User: The target is a 4a-hydroxytetrahydrobiopterin dehydratase from an unclassified Ferrovum: MTQLLPLTDQDIAQALSQTLNNWSYVSQRLIRKWHTKNWLESMAVVNQISIIAEKEQHHPNLTIKYSEVIVELYTHDINAITRLDVILADAIEKDIQGIIN

The starting binder is an antibody Fv: VH: DVQLQESGPSLVKPSQTLSLTCSVTGDSSSFEYWSWIRKFPGNRLEYMGFVNKNGRTYYNPSLKSRISITRDTSKNQYYLDLNSVTTEDTATYYCANSLFDYWGQGTLVTVSA VL: DIVLTQSPATLSVTPGNSVSLSCRASQSVLPFFHWYQQKSHESPRLLIKYISERASGIPSRFSGSGSGTDFTLSINSVETEDFGMYFCQQTLSDPFTFGGGTKLEIK

A model of the two together, with the target as the first chain:
Amino acid sequence: MTQLLPLTDQDIAQALSQTLNNWSYVSQRLIRKWHTKNWLESMAVVNQISIIAEKEQHHPNLTIKYSEVIVELYTHDINAITRLDVILADAIEKDIQGIIN
Amino acid sequence: DVQLQESGPSLVKPSQTLSLTCSVTGDSSSFEYWSWIRKFPGNRLEYMGFVNKNGRTYYNPSLKSRISITRDTSKNQYYLDLNSVTTEDTATYYCANSLFDYWGQGTLVTVSA
Amino acid sequence: DIVLTQSPATLSVTPGNSVSLSCRASQSVLPFFHWYQQKSHESPRLLIKYISERASGIPSRFSGSGSGTDFTLSINSVETEDFGMYFCQQTLSDPFTFGGGTKLEIK
Repeated sequence: MTQLLPLTDQDIAQALSQTLNNWSYVSQRLIRKWHTKNWLESMAVVNQISIIAEKEQHHPNLTIKYSEVIVELYTHDINAITRLDVILADAIEKDIQGIIN
Repeated sequence: DVQLQESGPSLVKPSQTLSLTCSVTGDSSSFEYWSWIRKFPGNRLEYMGFVNKNGRTYYNPSLKSRISITRDTSKNQYYLDLNSVTTEDTATYYCANSLFDYWGQGTLVTVSA
Repeated sequence: DIVLTQSPATLSVTPGNSVSLSCRASQSVLPFFHWYQQKSHESPRLLIKYISERASGIPSRFSGSGSGTDFTLSINSVETEDFGMYFCQQTLSDPFTFGGGTKLEIK
């Protein structure tokens, strides 16, 4: 079993600058917001995120709005950002980019 | 600037505990992890573990039953204890910061009867 | 464990020429991939962090690049001070691991 280790602030900054440049780090959480056309598109985005999260066995907090989906990531067990959060964020970004563009 | 210096015995007998000290001078306020790394004969590097500013530790699973890393913040020092050593623990031991920007000079520890 | 395989094991080069050192990871490590230099009788020195960012004080002739599993350290116009050992490292997965090293030596 991989040990759940908090990422350093520098680790997080590098992930944000490289692969997660549309994400933000606020209050020890990775945050991503997508604008959507309508409720059905918001549900489509959430459904796809759910598939990815189940595959990675790591799950975000999700907020679904008529024209917006908000994703919040952290590792609950240690209340910090870990490599699991970065891995999931990258997977979500790549997959959802193909849906909304 | 920041400097790290390892100190401790250069020779340890099998089954004993290897104990090393890393002394940190200068401004280490940006450090998040206080790490130990070793280099075996033949140039193989092994990351041993760290202690963070909150006292949480990470240990390489290959060492976790034998290793302890602790800090004394008042002395700006941190320590490696490696129990039950064998000749296979012969290596140069380095202390380093979280990003490995700063390394100590290294200290060779030989485990021999 | 994530295995980092460096090649070649030894690289002979005439000063002034350019070289590339390879490191292949057994699985993706982005962005947690770093390069170190270690000269004889010295401690390791961080060269490149997070794939491509030069560490403080590192000359611009050093550059890093790569994708999820294949990484390259490039040295343009090798200088005599550059000879020594080079190691790659991943810090994505436990345990953090190093490659076996590439020795850069004078031809």

Where do they meet?

Model: The heavy chain lies along the target's N-terminal loop, around Q3, L5, P6 and T8. The light chain mainly covers two helical stretches, one carrying Q10, D11, Q14 and A15, the other R83 and I87. Numbering runs sequentially along each chain, without an antibody scheme. All structures and outcomes here are a model's predictions about the interface, not measurements.

User: The first round is heavy Y33R, in CDR-H1. The tyrosine hydrogen-bonds to the backbone of target P6 and rests against T8. What happens?

Model: Computed binding drops sharply, and the model cannot place the antibody reliably. A flexible, charged arginine is probably a poor substitute for a flat ring against this uncharged stretch of loop. The starting design remains the current lead.

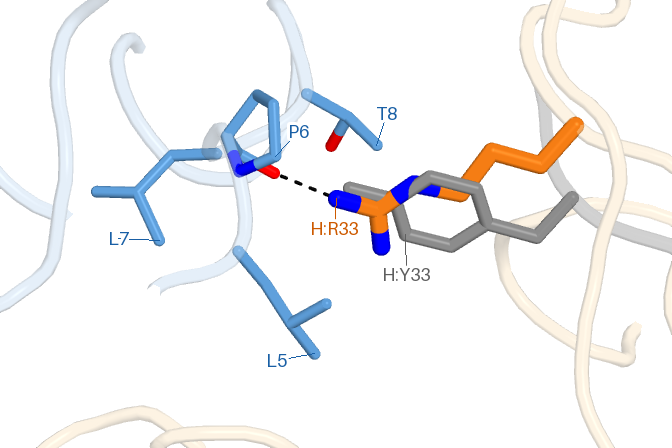
Heavy Y33R beside target L5, P6, L7 and T8, with the old side chain in gray, the new one in orange and target residues in blue. The close-ups each come from a single predicted structure, whose polar contacts are dashed; some don't hold up in repeat predictions, and the text doesn't count them.

User: What about light S93G, in CDR-L3, where the serine only grazes target R83?

Model: It is predicted to boost binding and becomes the current lead. The glycine makes no lasting contact, but light F96 now meets target R83 and heavy R56 reaches target I78. Glycine's backbone freedom may let the loop, and with it the whole Fv, settle better.

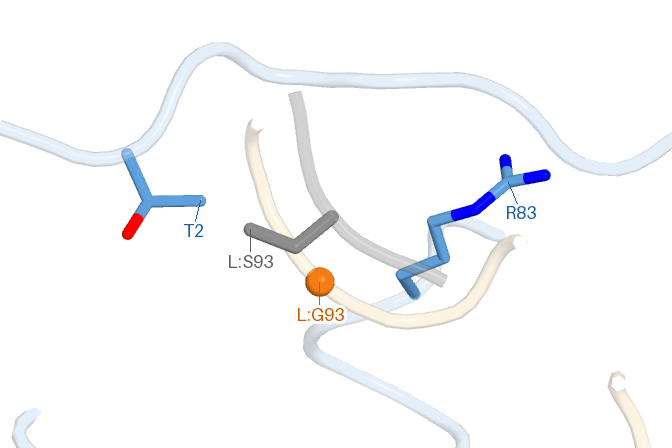
Light S93G with target T2 and R83.

User: Next door, light D94 hydrogen-bonds to the backbone of target Q3. How does D94N fare?

Model: This variant is predicted to bind more weakly, so it is dropped. The asparagine bonds to target T2 instead, and light F32 gains R83, but heavy Y33 and Y59 lose their hydrogen bonds to target P6 and Q3. The charged aspartate may be better at holding the target's N-terminal loop in place.

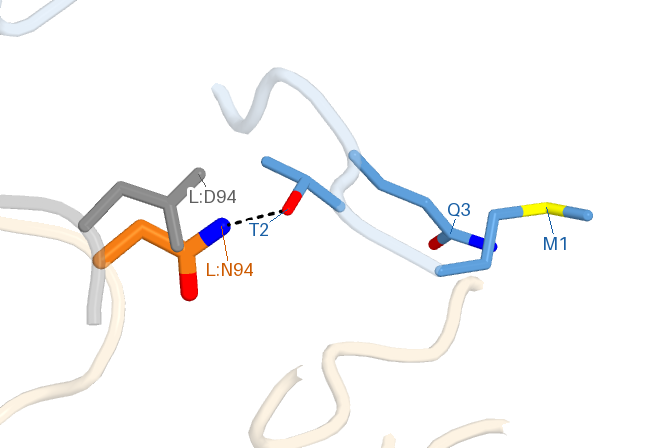
Light D94N with target M1, T2 and Q3.

User: Now heavy Y58A, heavy L99P and light L92I together. Y58 lies against target Q3 and L5, L99 against Q10, and L92 against R83 and I87.

Model: Computed binding goes down, and none is kept. The alanine only brushes L5, the proline lets go of Q10, and the isoleucine retains both partners. Lost heavy-chain packing is a plausible cause, though the substitutions cannot be judged separately.

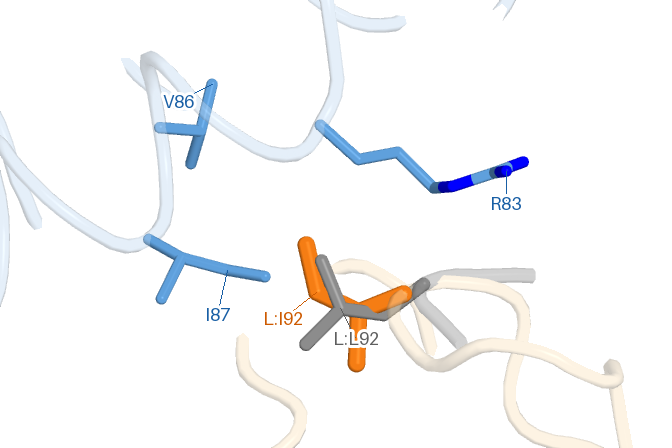
Light L92I with target R83, V86 and I87.

User: And light L92V alone, shortening that leucine against target R83 and I87?

Model: It is predicted to be severely damaging and is discarded. Valine still touches R83 but misses I87, and light L30 and P31 lose target T19 and Q18. Heavy E32 gains a bond to the backbone of target D9, apparently too little to compensate. The position seems to need leucine's nonpolar reach.

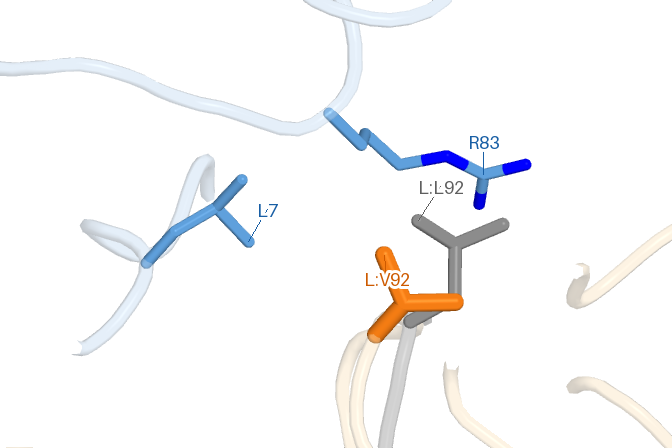
Light L92V with target L7 and R83, the old binder laid onto the new pose.

User: Light Y50, in CDR-L2, sits against target Q10, D11 and Q14 and hydrogen-bonds with D11 and Q18. What does Y50R do?

Model: It is predicted to diminish binding greatly, with no dependable placement of the antibody, so the tyrosine stays. Arginine might look like a natural partner for D11, but it probably cannot reproduce the combination of a broad ring and a well-placed hydroxyl.

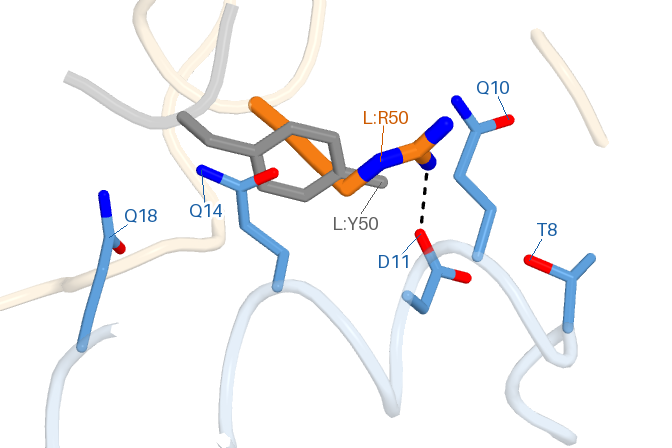
Light Y50R with target T8, Q10, D11, Q14 and Q18.

User: The next round combines light P31T, F32H and D94E. In CDR-L1, P31 touches target Q14, A15 and Q18, and F32 touches L7 and D11. D94 bonds to the Q3 backbone.

Model: Computed binding falls steeply, and the current lead is unchanged. The modelled complex is too uncertain to read contacts from. Making two nonpolar CDR-L1 residues polar may spoil their packing, but the longer acid at 94 could also be responsible.

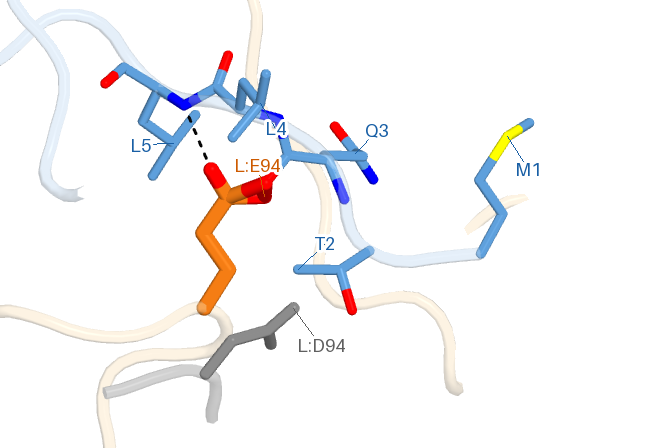
Light D94E with target M1, T2, Q3, L4 and L5.

User: How about light F32L, Y50F and T91S? F32 covers target L7 and D11, Y50 has its packing and bonds around D11, and the T91 backbone bonds to R83.

Model: Conservative as they look, together they are predicted to be very damaging and are left behind. No trustworthy arrangement emerges. Losing the Y50 hydroxyl and the F32 ring could both matter, but neither is tested alone.

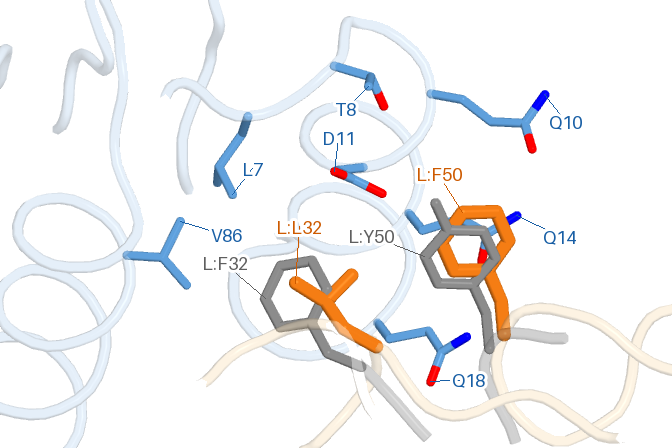
Light Y50F and F32L with target L7, T8, Q10, D11, Q14, Q18 and V86.

User: Back in CDR-H2, what if heavy Y58S replaces the ring lying against target Q3 and L5?

Model: Weaker binding is predicted, so it is not adopted. The serine touches and hydrogen-bonds to target T2, and heavy R56 picks up L5, while heavy Y59 loses its backbone bond to Q3. The loop appears to be held in a different, less favorable way.

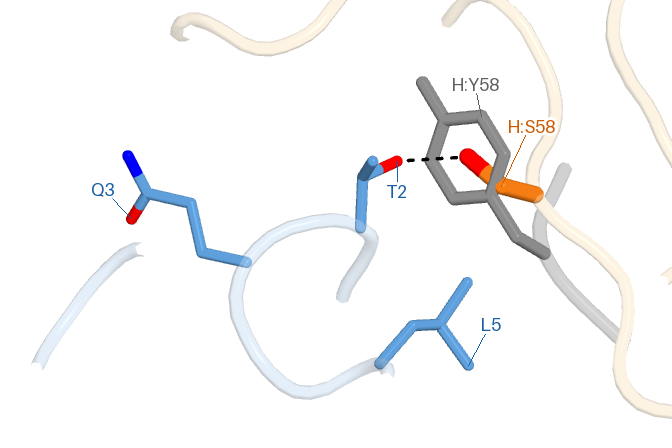
Heavy Y58S with target T2, Q3 and L5.

User: And heavy Y58G, removing that side chain from target Q3 and L5 altogether?

Model: It is predicted to be tolerated, with binding about level, and the current lead stands. Glycine just skims target M1. Heavy Y47 and F50 now meet T2, and heavy Y33 trades P6 and T8 for L5. This repacking may make up for the missing ring, though the contacts do not clearly explain why glycine fares better than serine.

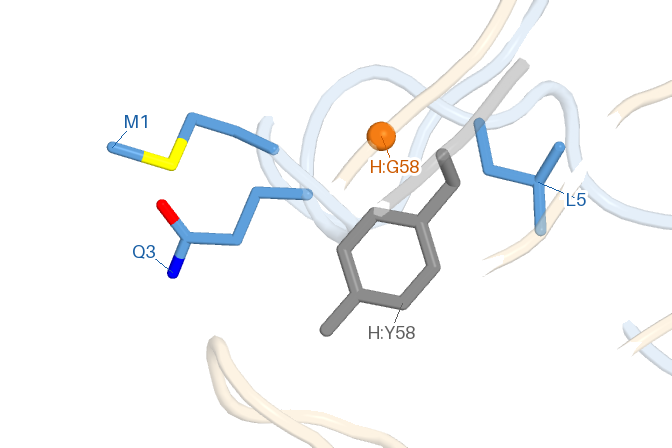
Heavy Y58G with target M1, Q3 and L5.

User: Next come heavy E32Y, light Y50W and light T91S. E32 touches target T8, close to the like-charged D9. Y50 is bonded to D11 and Q18, and the T91 backbone to R83.

Model: The variant is predicted to bind far more weakly, has no reliable docked position and is set aside. Tryptophan may be too bulky for the Y50 site and lacks its hydroxyl. That fits the other Y50 replacements, but the accompanying substitutions leave the cause open.

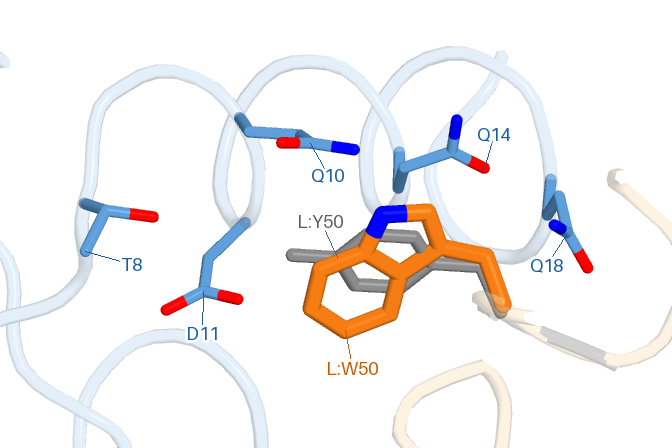
Light Y50W with target T8, Q10, D11, Q14 and Q18, the variant laid onto the earlier design's pose.

User: Light L92Q puts a polar side chain where leucine meets target R83 and I87. What is the result?

Model: Computed binding declines, so leucine stays. Glutamine makes only glancing contact with either residue, although heavy E32 gains a bond to the target D9 backbone. Length alone seems insufficient, presumably because I87 favors a hydrophobic partner.

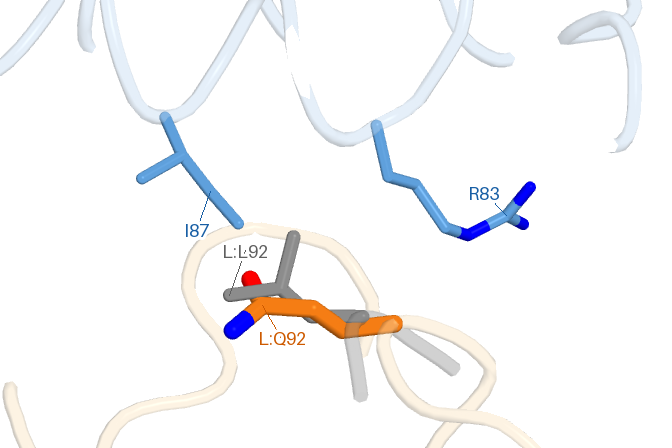
Light L92Q with target R83 and I87.

User: What about light P31F, where the proline touches target Q14, A15 and Q18?

Model: This design is predicted to bind more tightly and takes over as the current lead. Phenylalanine keeps Q14 and A15 and exchanges Q18 for V86. Light L30 moves from target T19 to I87, light F32 gains R83, and the light G93 backbone bonds to T2, while heavy Y58 and Y59 release Q3. The ring probably helps by bridging nonpolar surface on the two helices.

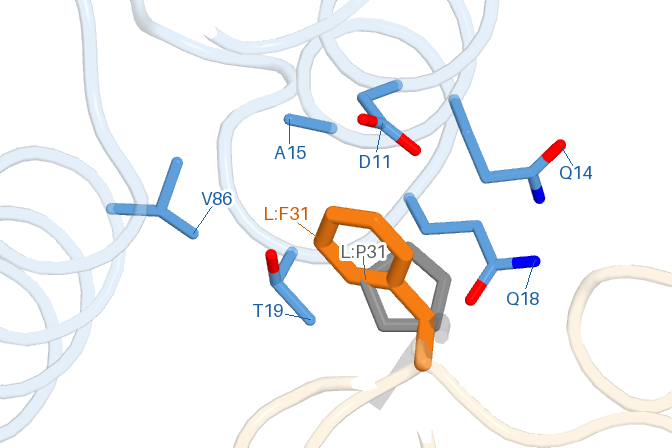
Light P31F with target D11, Q14, A15, Q18, T19 and V86.

User: Now heavy N52L, light E53K and light T91Q. N52 has no consistent contact, E53 only brushes target Q14, and the T91 backbone bonds to R83.

Model: The combination is predicted to be advantageous, and all three enter the current lead. Leucine rests on target P6, lysine lies along Q14 and hydrogen-bonds to it, and glutamine preserves the backbone bond to R83. Added hydrophobic contact and a positive charge near an acidic helix could both help, but no single substitution can be credited.

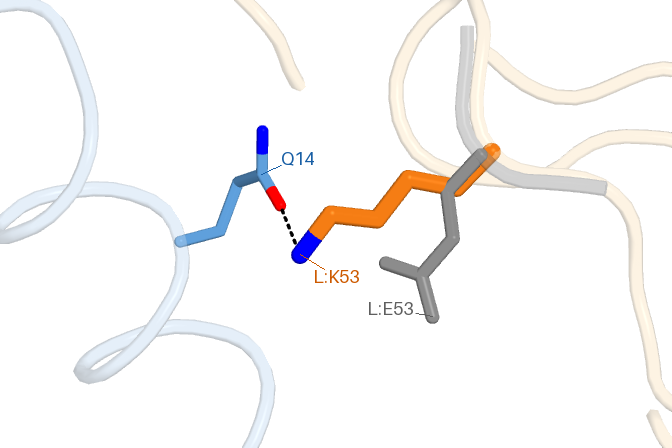
Light E53K with target Q14.

User: And heavy E32M, Y33F and L99R? E32 touches target T8 near D9, Y33 now lies against L5, and L99 against Q10.

Model: Together they are predicted to diminish binding and are not carried forward. Methionine spreads over P6, L7 and T8 and removes the like-charge pairing, phenylalanine keeps L5, and arginine scarcely reaches Q10. Looser contact at Q10 or the missing hydroxyl may outweigh the gains, but the contacts do not settle it.

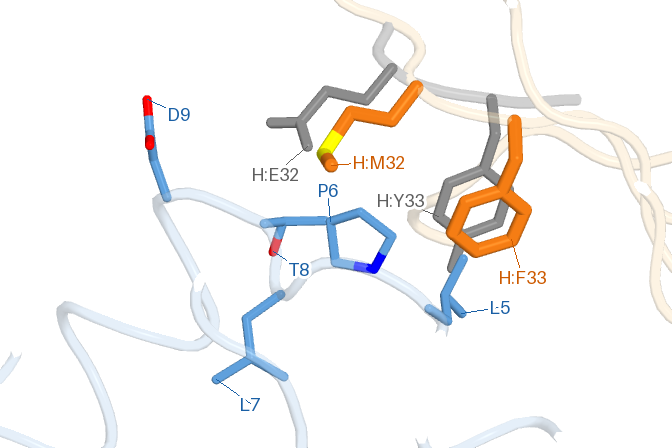
Heavy E32M and Y33F with target L5, P6, L7, T8 and D9.

User: Which design comes out best overall?

Model: The one with heavy N52L and light P31F, E53K, T91Q and S93G. It is predicted to bind far more tightly than the start, with a confidently modelled interface: VH: DVQLQESGPSLVKPSQTLSLTCSVTGDSSSFEYWSWIRKFPGNRLEYMGFVLKNGRTYYNPSLKSRISITRDTSKNQYYLDLNSVTTEDTATYYCANSLFDYWGQGTLVTVSA VL: DIVLTQSPATLSVTPGNSVSLSCRASQSVLFFFHWYQQKSHESPRLLIKYISKRASGIPSRFSGSGSGTDFTLSINSVETEDFGMYFCQQQLGDPFTFGGGTKLEIK

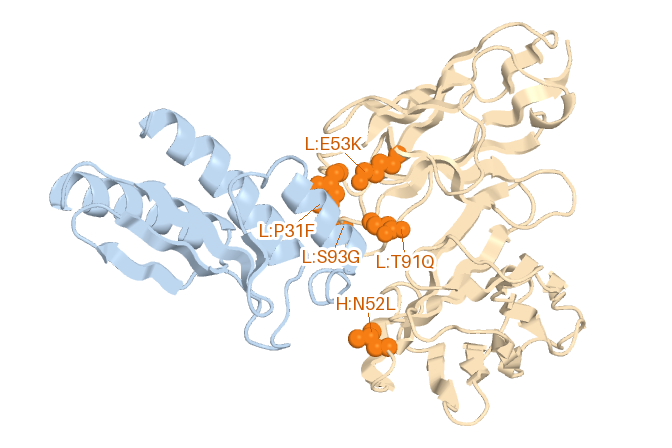
The whole final complex, with the target in pale blue, the binder in pale orange and side chains that differ from the start as orange spheres.

User: So what does this target want from a binder?

Model: On the helices, the predictions favor light Y50 against target Q10, D11 and Q14, and hydrophobic side chains nearby: light F31 at target A15 and V86, light F32 at L7, and light L92 at I87. In CDR-L3 they favor glycine at 93 and aspartate at 94. Along the target's N-terminal loop, they favor heavy Y33 and F50 against L5, while heavy 58 accepts tyrosine or glycine. Heavy L52 at target P6, light K53 at Q14 and light Q91 at R83 are supported only as a set.

The predictions argue against arginine at heavy 33 or light 50, a shorter or polar residue at light 92, asparagine at light 94 and serine at heavy 58. Light Y50 looks safest left alone, since every variant replacing it is predicted to bind far more weakly.